A binder for the toxin HigB-2 from Pirellulaceae has to reconcile two kinds of chemistry. The site is a largely helical surface where aromatic and aliphatic side chains lie among acidic ones. Covering nonpolar groups is generally favorable, whereas taking water away from a carboxylate is costly unless a polar partner replaces it.

Target sequence: MDGDELLYFVYLDEFQDDWKSIYSDDSDELSLWALEMLIMSDPEGPPIVAGTGGLRKVRFAIAESDQGKSGGVRVCYAYFAEYHIILMMMAYPKNRKDNLSANDKAGIKKYLAITEKWLEQKSRRKPRG

Starting binder, a 92-residue minibinder: DKEFIDKIIKVLSKFLAKNGAGVNPEFLKALRFVLENILDSSDDDKTEEEKKKRIFKAIRFFLYMIFKKMGIDDDEEVEKLIEEAFEKLEKQ

The two are predicted to dock like this:
Amino acid sequence: MDGDELLYFVYLDEFQDDWKSIYSDDSDELSLWALEMLIMSDPEGPPIVAGTGGLRKVRFAIAESDQGKSGGVRVCYAYFAEYHIILMMMAYPKNRKDNLSANDKAGIKKYLAITEKWLEQKSRRKPRG
Amino acid sequence: DKEFIDKIIKVLSKFLAKNGAGVNPEFLKALRFVLENILDSSDDDKTEEEKKKRIFKAIRFFLYMIFKKMGIDDDEEVEKLIEEAFEKLEKQ
Repeated sequence: MDGDELLYFVYLDEFQDDWKSIYSDDSDELSLWALEMLIMSDPEGPPIVAGTGGLRKVRFAIAESDQGKSGGVRVCYAYFAEYHIILMMMAYPKNRKDNLSANDKAGIKKYLAITEKWLEQKSRRKPRG
Repeated sequence: DKEFIDKIIKVLSKFLAKNGAGVNPEFLKALRFVLENILDSSDDDKTEEEKKKRIFKAIRFFLYMIFKKMGIDDDEEVEKLIEEAFEKLEKQ
């Protein structure tokens, strides 16, 4: 099995704030572990959202979610496969937010393009170490 | 496929206990939830082989996090323990 490489999860401040608002107290670490396991199992499974340059949405529902109305939580992330990085960008209950505006998508696309350039530059600028 | 997941959880629980990992039962419940989600996604998946690959990746990540939480800083030692766990799973 070719499952030896681990992915590195990087969390934006917005995601962390979203997660705390969805999962209170003792359940937020456990729910995050479950989410990470799910994404790790198939980081390219969800299709890229058109117009975003790399954003993917995965549905996540754990039994102790306050959003138990079958909807669960939507998690938006980007996967930089060449750098083994999962960028966790936002989360929201399915019943509250379902669509990104054209401006949101353009902003995300720009952000992800800049992020990828920085990752490439960092890997190129460290020949000594 | 509850029986398949039950077997995995049982083997992993025993393996972790033998290696001194006092695993919080809630973490095993989280793993079970993820494995069930992977198996129940019949509308998206093409083959059972693809589901098995996803399951192995989820289990590997779970074990990695458990052993790192125990304080095992050496990635090679963690990898060795993970391989031992998969050997136990294959025997069952």

All structures here are predictions, and every change in binding is a computational estimate, not a measurement. Each variant is made from the incumbent, the best design so far, and compared with it.

At the start, the binder's second helix lays Glu26, Phe27 and Ala30 against target Leu30, and Val34 against target Ala34, Met37 and Leu38. Its third helix brings Phe61 and Phe62 to target Met37, and Met65, Ile66 and Lys69 to target Trp33.

The first variant, p.Glu26Ala/p.Arg60Gln, has weaker predicted binding. Alanine still touches target Leu30, but Gln60 gives up the arginine's contact with target Asp4 and only grazes target Met1 and Asp2. Losing a positive charge beside an acidic loop may matter, although the two edits cannot be separated.

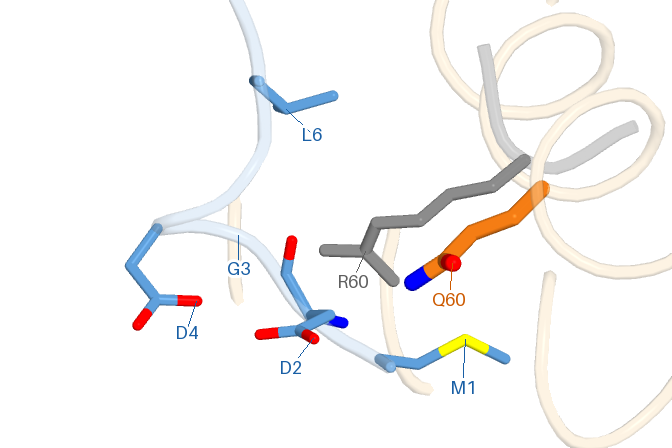
Close-up of p.Arg60Gln near target Met1, Asp2 and Asp4, with the old side chain in gray, the new one in orange and target residues in blue. These views use one predicted model apiece and draw its polar contacts as dashes; only those that persist from model to model count as bonds in the text.

The edit p.Met65Lys is predicted to be beneficial. Methionine in this third-helix position rests on target Trp33; lysine keeps that contact and adds a salt bridge to target Glu36. It probably suits the spot because its hydrocarbon stem can lie on the ring while its amino group reaches the acid. This variant becomes the incumbent.

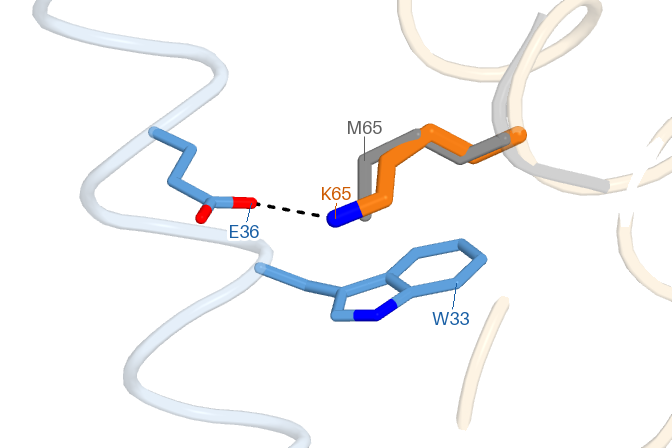
The edit p.Met65Lys beside target Trp33 and Glu36.

With p.Glu26Leu/p.Lys46Met, predicted binding is weaker. Leucine meets target Leu30, as the glutamate does. In a binder loop, Met46 loses the lysine's salt bridge to target Asp42. Binder Arg54 takes up that pairing, but its hydrogen bond to target Ser41 disappears, as does the contact of binder Lys57 with that serine. The exchange may leave this polar edge less well held.

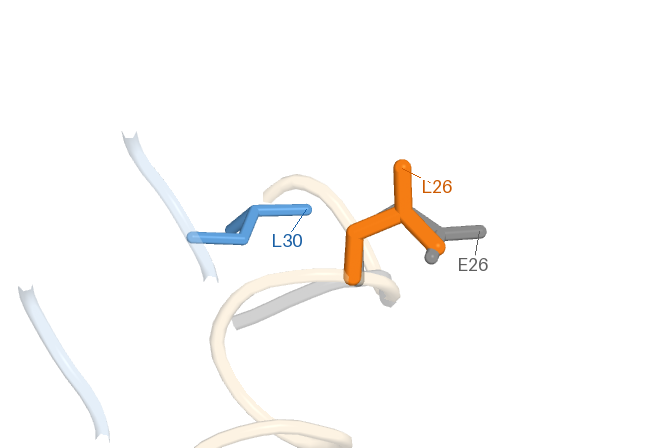
The edit p.Glu26Leu next to target Leu30.

The pair p.Phe33Trp/p.Arg60Ala is predicted to be neutral. The larger ring on the second helix stays against target Phe60, Ala61 and Ile62 and trades target Ala34 for Leu38, while Ala60 no longer reaches target Asp4. Either both edits matter little or they offset each other. The incumbent stays.

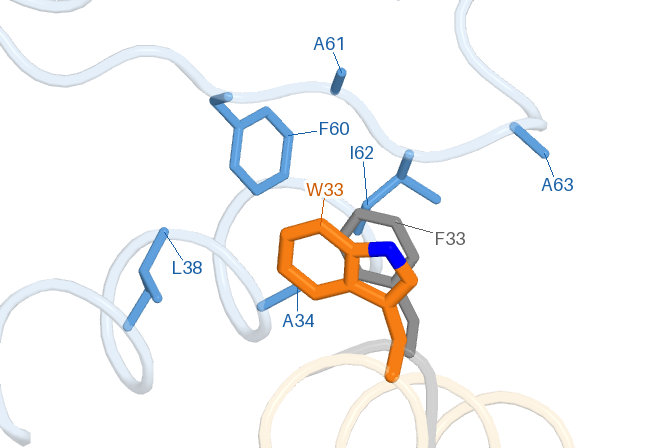
The edit p.Phe33Trp among target Ala34, Leu38, Phe60, Ala61 and Ile62.

Predicted binding weakens with p.Phe61Val/p.Ile66Leu. Binder Phe61 spans target Phe9, Glu36, Met37 and Met40, whereas the short valine reaches only the methionines. Leu66 also just brushes target Trp33, on which isoleucine sits firmly. Poorer nonpolar coverage at either position could account for the loss.

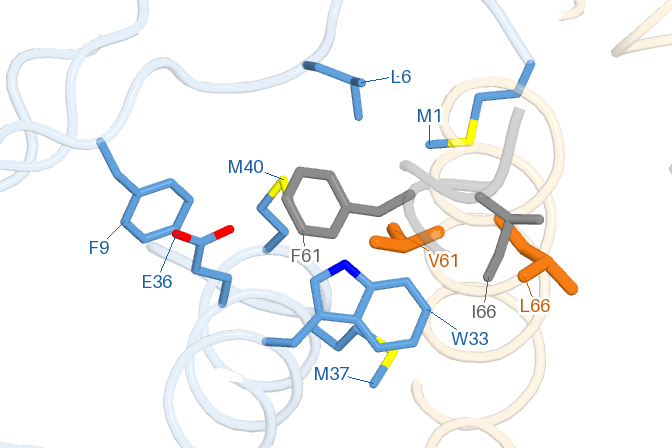
The edits p.Phe61Val/p.Ile66Leu with target Phe9, Trp33, Glu36, Met37 and Met40.

The variant p.Phe62Ile/p.Ile66Thr is predicted to be strongly deleterious. In the incumbent, Phe62 lies against target Trp33 and Met37, and Ile66 against the same tryptophan. The variant cannot be placed reliably on the target, so its contacts are unknown. Shrinking both side chains, and making one polar, plausibly undermines the hydrophobic center of the interface.

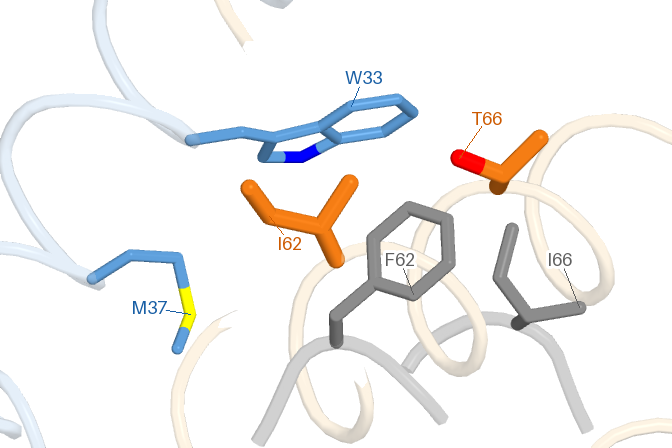
The edits p.Phe62Ile/p.Ile66Thr, shown with target Trp33 and Met37.

For p.Phe61Trp/p.Glu79Met, predicted binding is stronger. Tryptophan keeps the phenylalanine's partners and adds a hydrogen bond to target Glu36, something an indole NH can offer and a phenyl ring cannot. On the fourth helix, Glu79 has no lasting contact, but methionine reaches target Leu6. Binder Leu31 and Ala58 also settle against target Met37. Either edit could supply the gain, and both pass into the new incumbent.

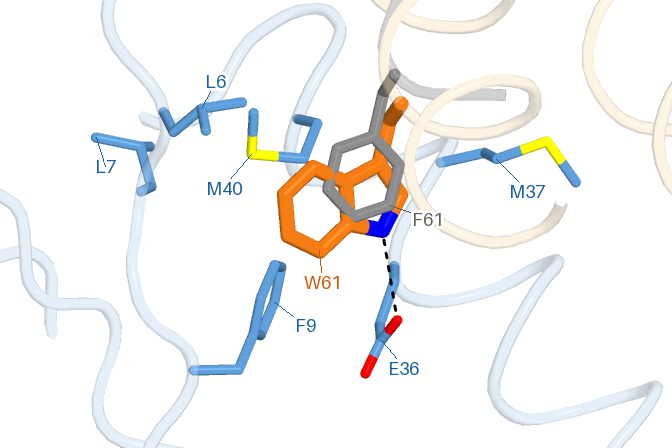
The edit p.Phe61Trp amid target Leu6, Phe9, Glu36, Met37 and Met40.

Predicted binding is much weaker for p.Ala30Tyr/p.Arg54Tyr. Binder Ala30 lightly touches target Leu30, Ala34 and Met37; tyrosine presses against target Leu30, Ser31 and Ala34. Tyr54 hydrogen-bonds to target Asp42 in place of the arginine's bond to Ser41, and binder Phe62 loses target Trp33. A bulky ring at position 30 may wedge the helices apart, or the missing charge near the aspartate may be responsible.

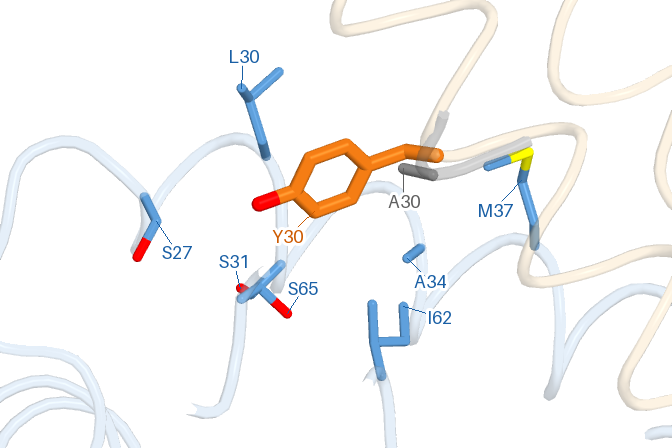
The edit p.Ala30Tyr facing target Leu30, Ser31 and Ala34.

The edit p.Asn37Gln leaves predicted binding essentially unchanged. Asparagine on the second helix skims target Leu38, while the longer glutamine hydrogen-bonds to the backbone of target Arg59. The salt bridge from binder Lys46 to target Asp42 is lost, perhaps cancelling any gain, and the edit is not kept.

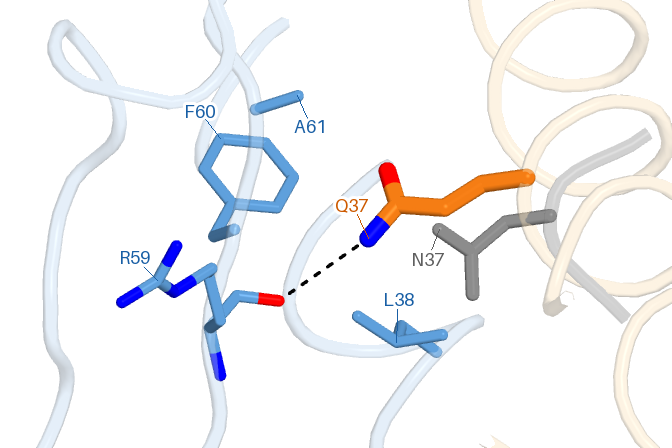
The edit p.Asn37Gln near target Leu38 and Arg59.

Together, p.Tyr64Leu/p.Ile66Leu are predicted to be strongly deleterious. Both third-helix positions keep their partners, target Leu6 and Trp33 respectively, so the contacts do not explain the drop. Leucine may match these surfaces less closely than a flat ring or a β-branched side chain does.

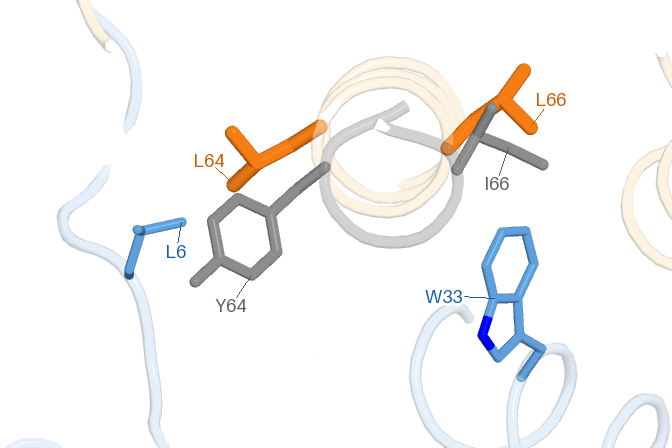
The edits p.Tyr64Leu/p.Ile66Leu against target Leu6 and Trp33.

The charge reversal p.Asp44Arg is neutral in the prediction. Neither side chain in this binder loop makes steady contact with the target, so the new charge has no evident partner. Aspartate stays.

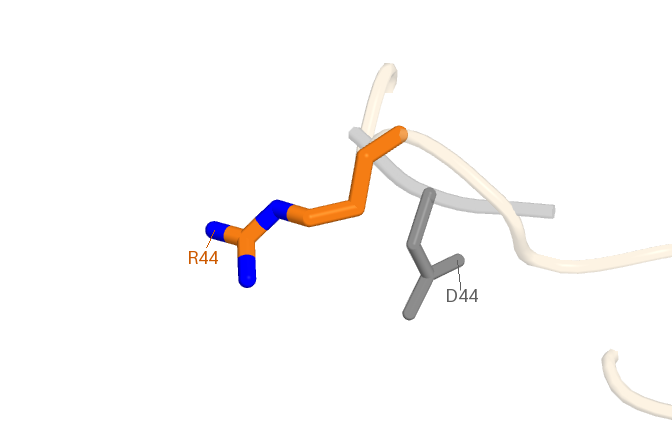
The edit p.Asp44Arg, with no target residue near enough to be drawn.

With p.Arg60Ala/p.Ile66Arg, binding is predicted to be weaker. Ala60 touches target Met1 but forfeits the arginine's hydrogen bond to the backbone of target Asp4, and Arg66 leaves target Trp33. Since p.Arg60Ala also appears in an earlier neutral pair, suspicion falls on position 66, though that pair has a different background.

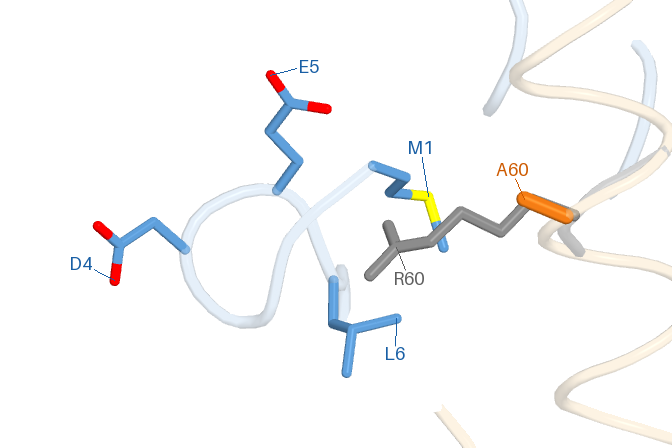
The edit p.Arg60Ala beside target Met1, Asp4, Glu5 and Leu6.

No appreciable change in binding is predicted for p.Glu83Lys. This fourth-helix position has no stable contact with the target before or after the edit, which probably explains its indifference to charge. The incumbent is retained.

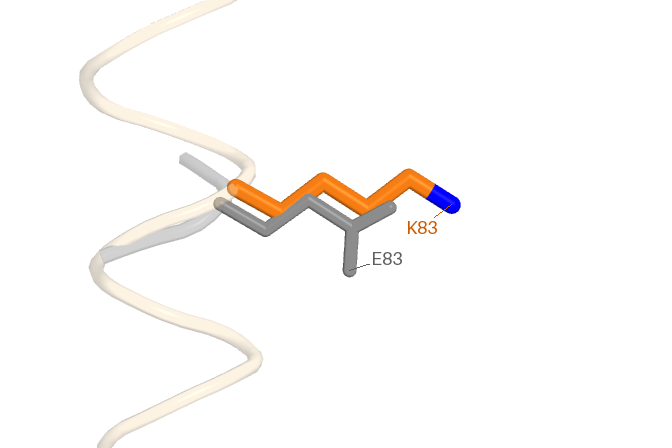
The edit p.Glu83Lys, with no target residue within drawing range.

The edit p.Lys65Arg is predicted to be deleterious. Arginine keeps both the contact with target Trp33 and the salt bridge to target Glu36, while binder Ala58 slips off target Met37. Positive charge is thus not the whole requirement, and the broad guanidinium group may fit less comfortably than lysine's compact tip.

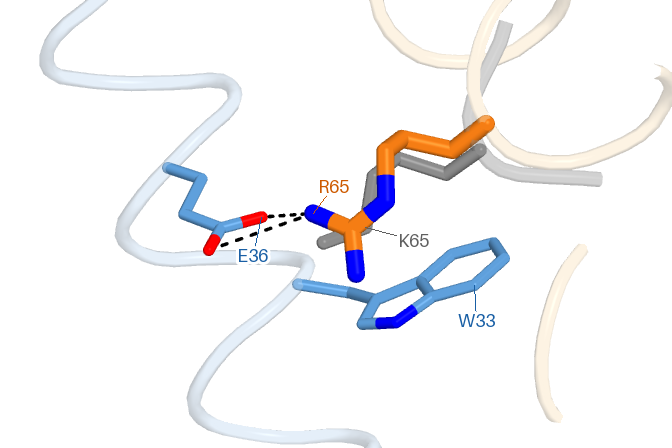
The edit p.Lys65Arg with target Trp33 and Glu36.

Predicted binding becomes far weaker with p.Lys65Asp. Aspartate touches and hydrogen-bonds to target Trp33, but it puts a negative charge beside target Glu36, where lysine forms a salt bridge. Binder Lys69 also loses target Glu29 and Trp33. Repulsion between the carboxylates probably unsettles this end of the helix.

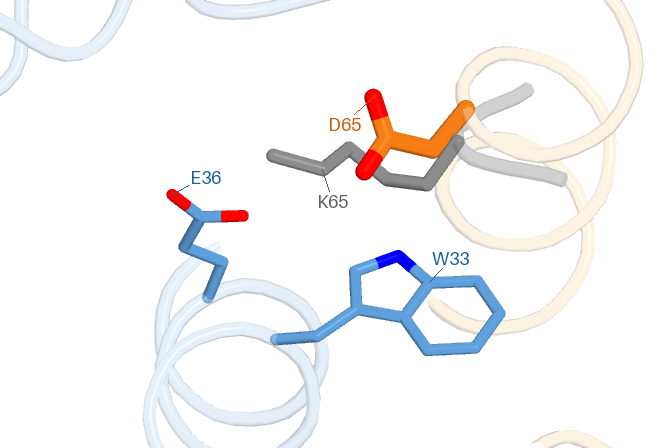
The edit p.Lys65Asp by target Trp33 and Glu36.

The combination p.Glu26His/p.Phe62Tyr gives weaker predicted binding. His26 remains on target Leu30, and Tyr62 on target Trp33 and Met37, so the contacts offer no clear cause. Burying a hydroxyl in nonpolar surroundings is one possible cost, and removing Glu26 is another.

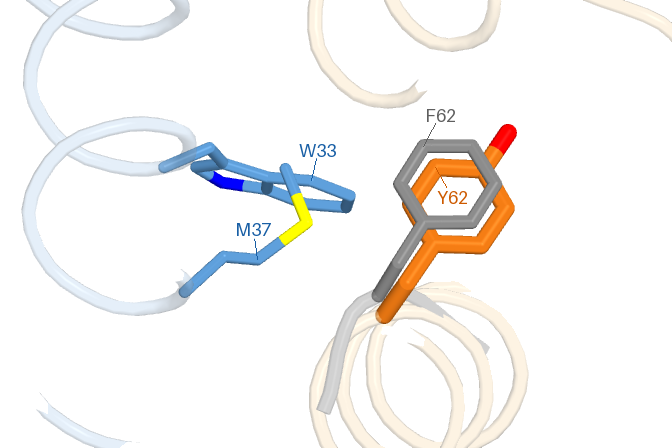
The edit p.Phe62Tyr against target Trp33 and Met37.

A strongly deleterious effect is predicted for p.Phe27His/p.Lys65Tyr. Binder Phe27 covers target Glu29, Leu30 and Trp33, but the smaller, more polar histidine keeps only the tryptophan. Tyr65 also touches that ring, without a salt bridge to target Glu36. Binder Leu31 and Ala58 leave target Met37 and binder Ile66 leaves Trp33, suggesting that the disturbance spreads through the core.

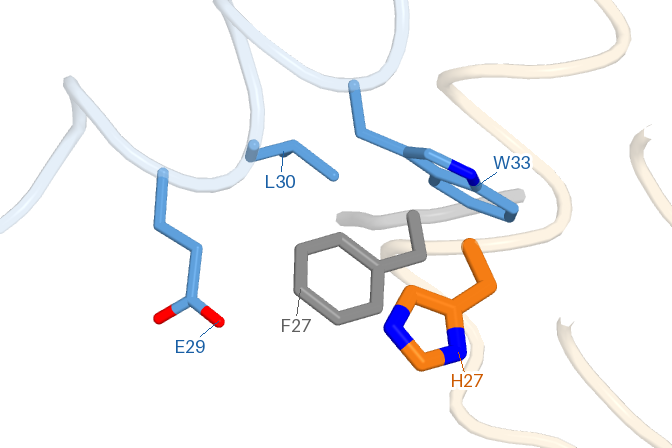
The edit p.Phe27His near target Glu29, Leu30 and Trp33.

For p.Glu26Leu/p.Lys69Met, predicted binding is much weaker. Leu26 stays on target Leu30 and Met69 on target Trp33, but methionine cannot replace the lysine's salt bridge to target Glu29. Binder Trp61 also loses its hydrogen bond to target Glu36. These lost polar partners are a plausible cause, although every variant that replaces Glu26 fares worse, so that edit may contribute too.

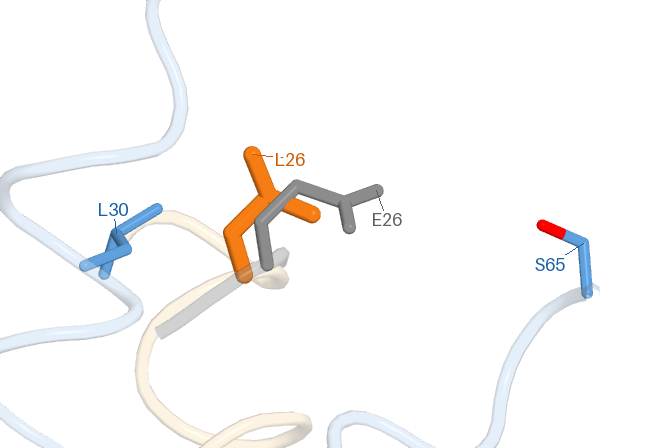
The edit p.Glu26Leu with target Leu30 and Ser65.

The variant p.Phe33Gly/p.Lys57Tyr has stronger predicted binding. Glycine gives up the phenylalanine's packing against target Ala61, Ile62 and Ala63, retaining only a faint touch on the isoleucine. Tyr57 rests on target Ser41, as the lysine does. The contacts do not account for the gain: the tyrosine may cover that edge better, or the second helix may seat more easily without its ring. Both edits are kept.

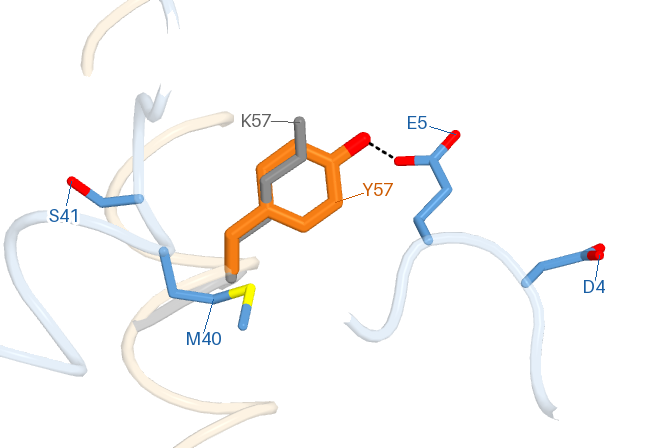
The edit p.Lys57Tyr near target Asp4, Glu5, Met40 and Ser41.

This incumbent is the best design overall, carrying p.Phe33Gly/p.Lys57Tyr/p.Phe61Trp/p.Met65Lys/p.Glu79Met. Its predicted binding is much stronger than that of the starting binder, and its interface is modelled with confidence.

Final binder: DKEFIDKIIKVLSKFLAKNGAGVNPEFLKALRGVLENILDSSDDDKTEEEKKKRIFYAIRWFLYKIFKKMGIDDDEEVMKLIEEAFEKLEKQ

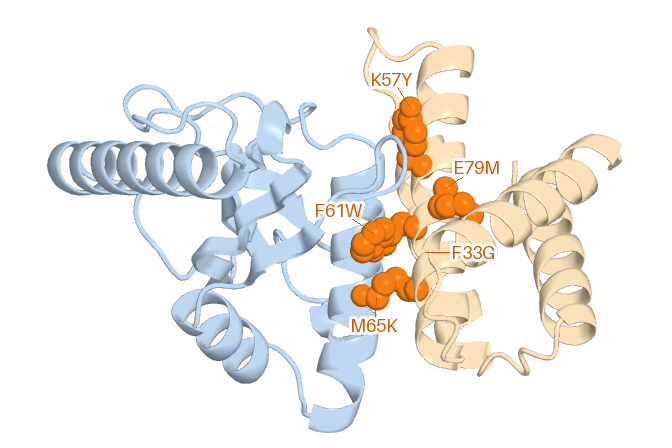
The whole final complex, with the target in pale blue, the binder in pale orange and the side chains that differ from the start as orange spheres.

The predictions favor a closely fitted nonpolar center with polar partners for the acids around it. Target Leu30, Trp33 and Met37 are covered by binder Phe27, Leu31, Val34, Phe62 and Ile66. Position 61 appears to suit a large aromatic that spans target Phe9, Met37 and Met40, with tryptophan also bonding to Glu36. Binder Tyr64 and Met79 cover target Leu6. The clearest preference, and the only gain traced to a single edit, is lysine at position 65, lying on target Trp33 and pairing with Glu36. At the rim, the favored design sets Lys69 against target Glu29, Lys46 and Arg54 near target Asp42, Tyr57 on target Ser41 and Arg60 at target Asp4.

The predictions argue against arginine at position 65, and more strongly against aspartate. Less certainly, because the evidence comes from paired edits, they disfavor smaller or more polar side chains in the center, leucine at 64 or 66, bulk at 30, replacing Glu26 and removing the positive charge at 46, 54 or 69. Position 33 need not be aromatic, and charge reversals away from the interface, at 44 and 83, bring no predicted benefit.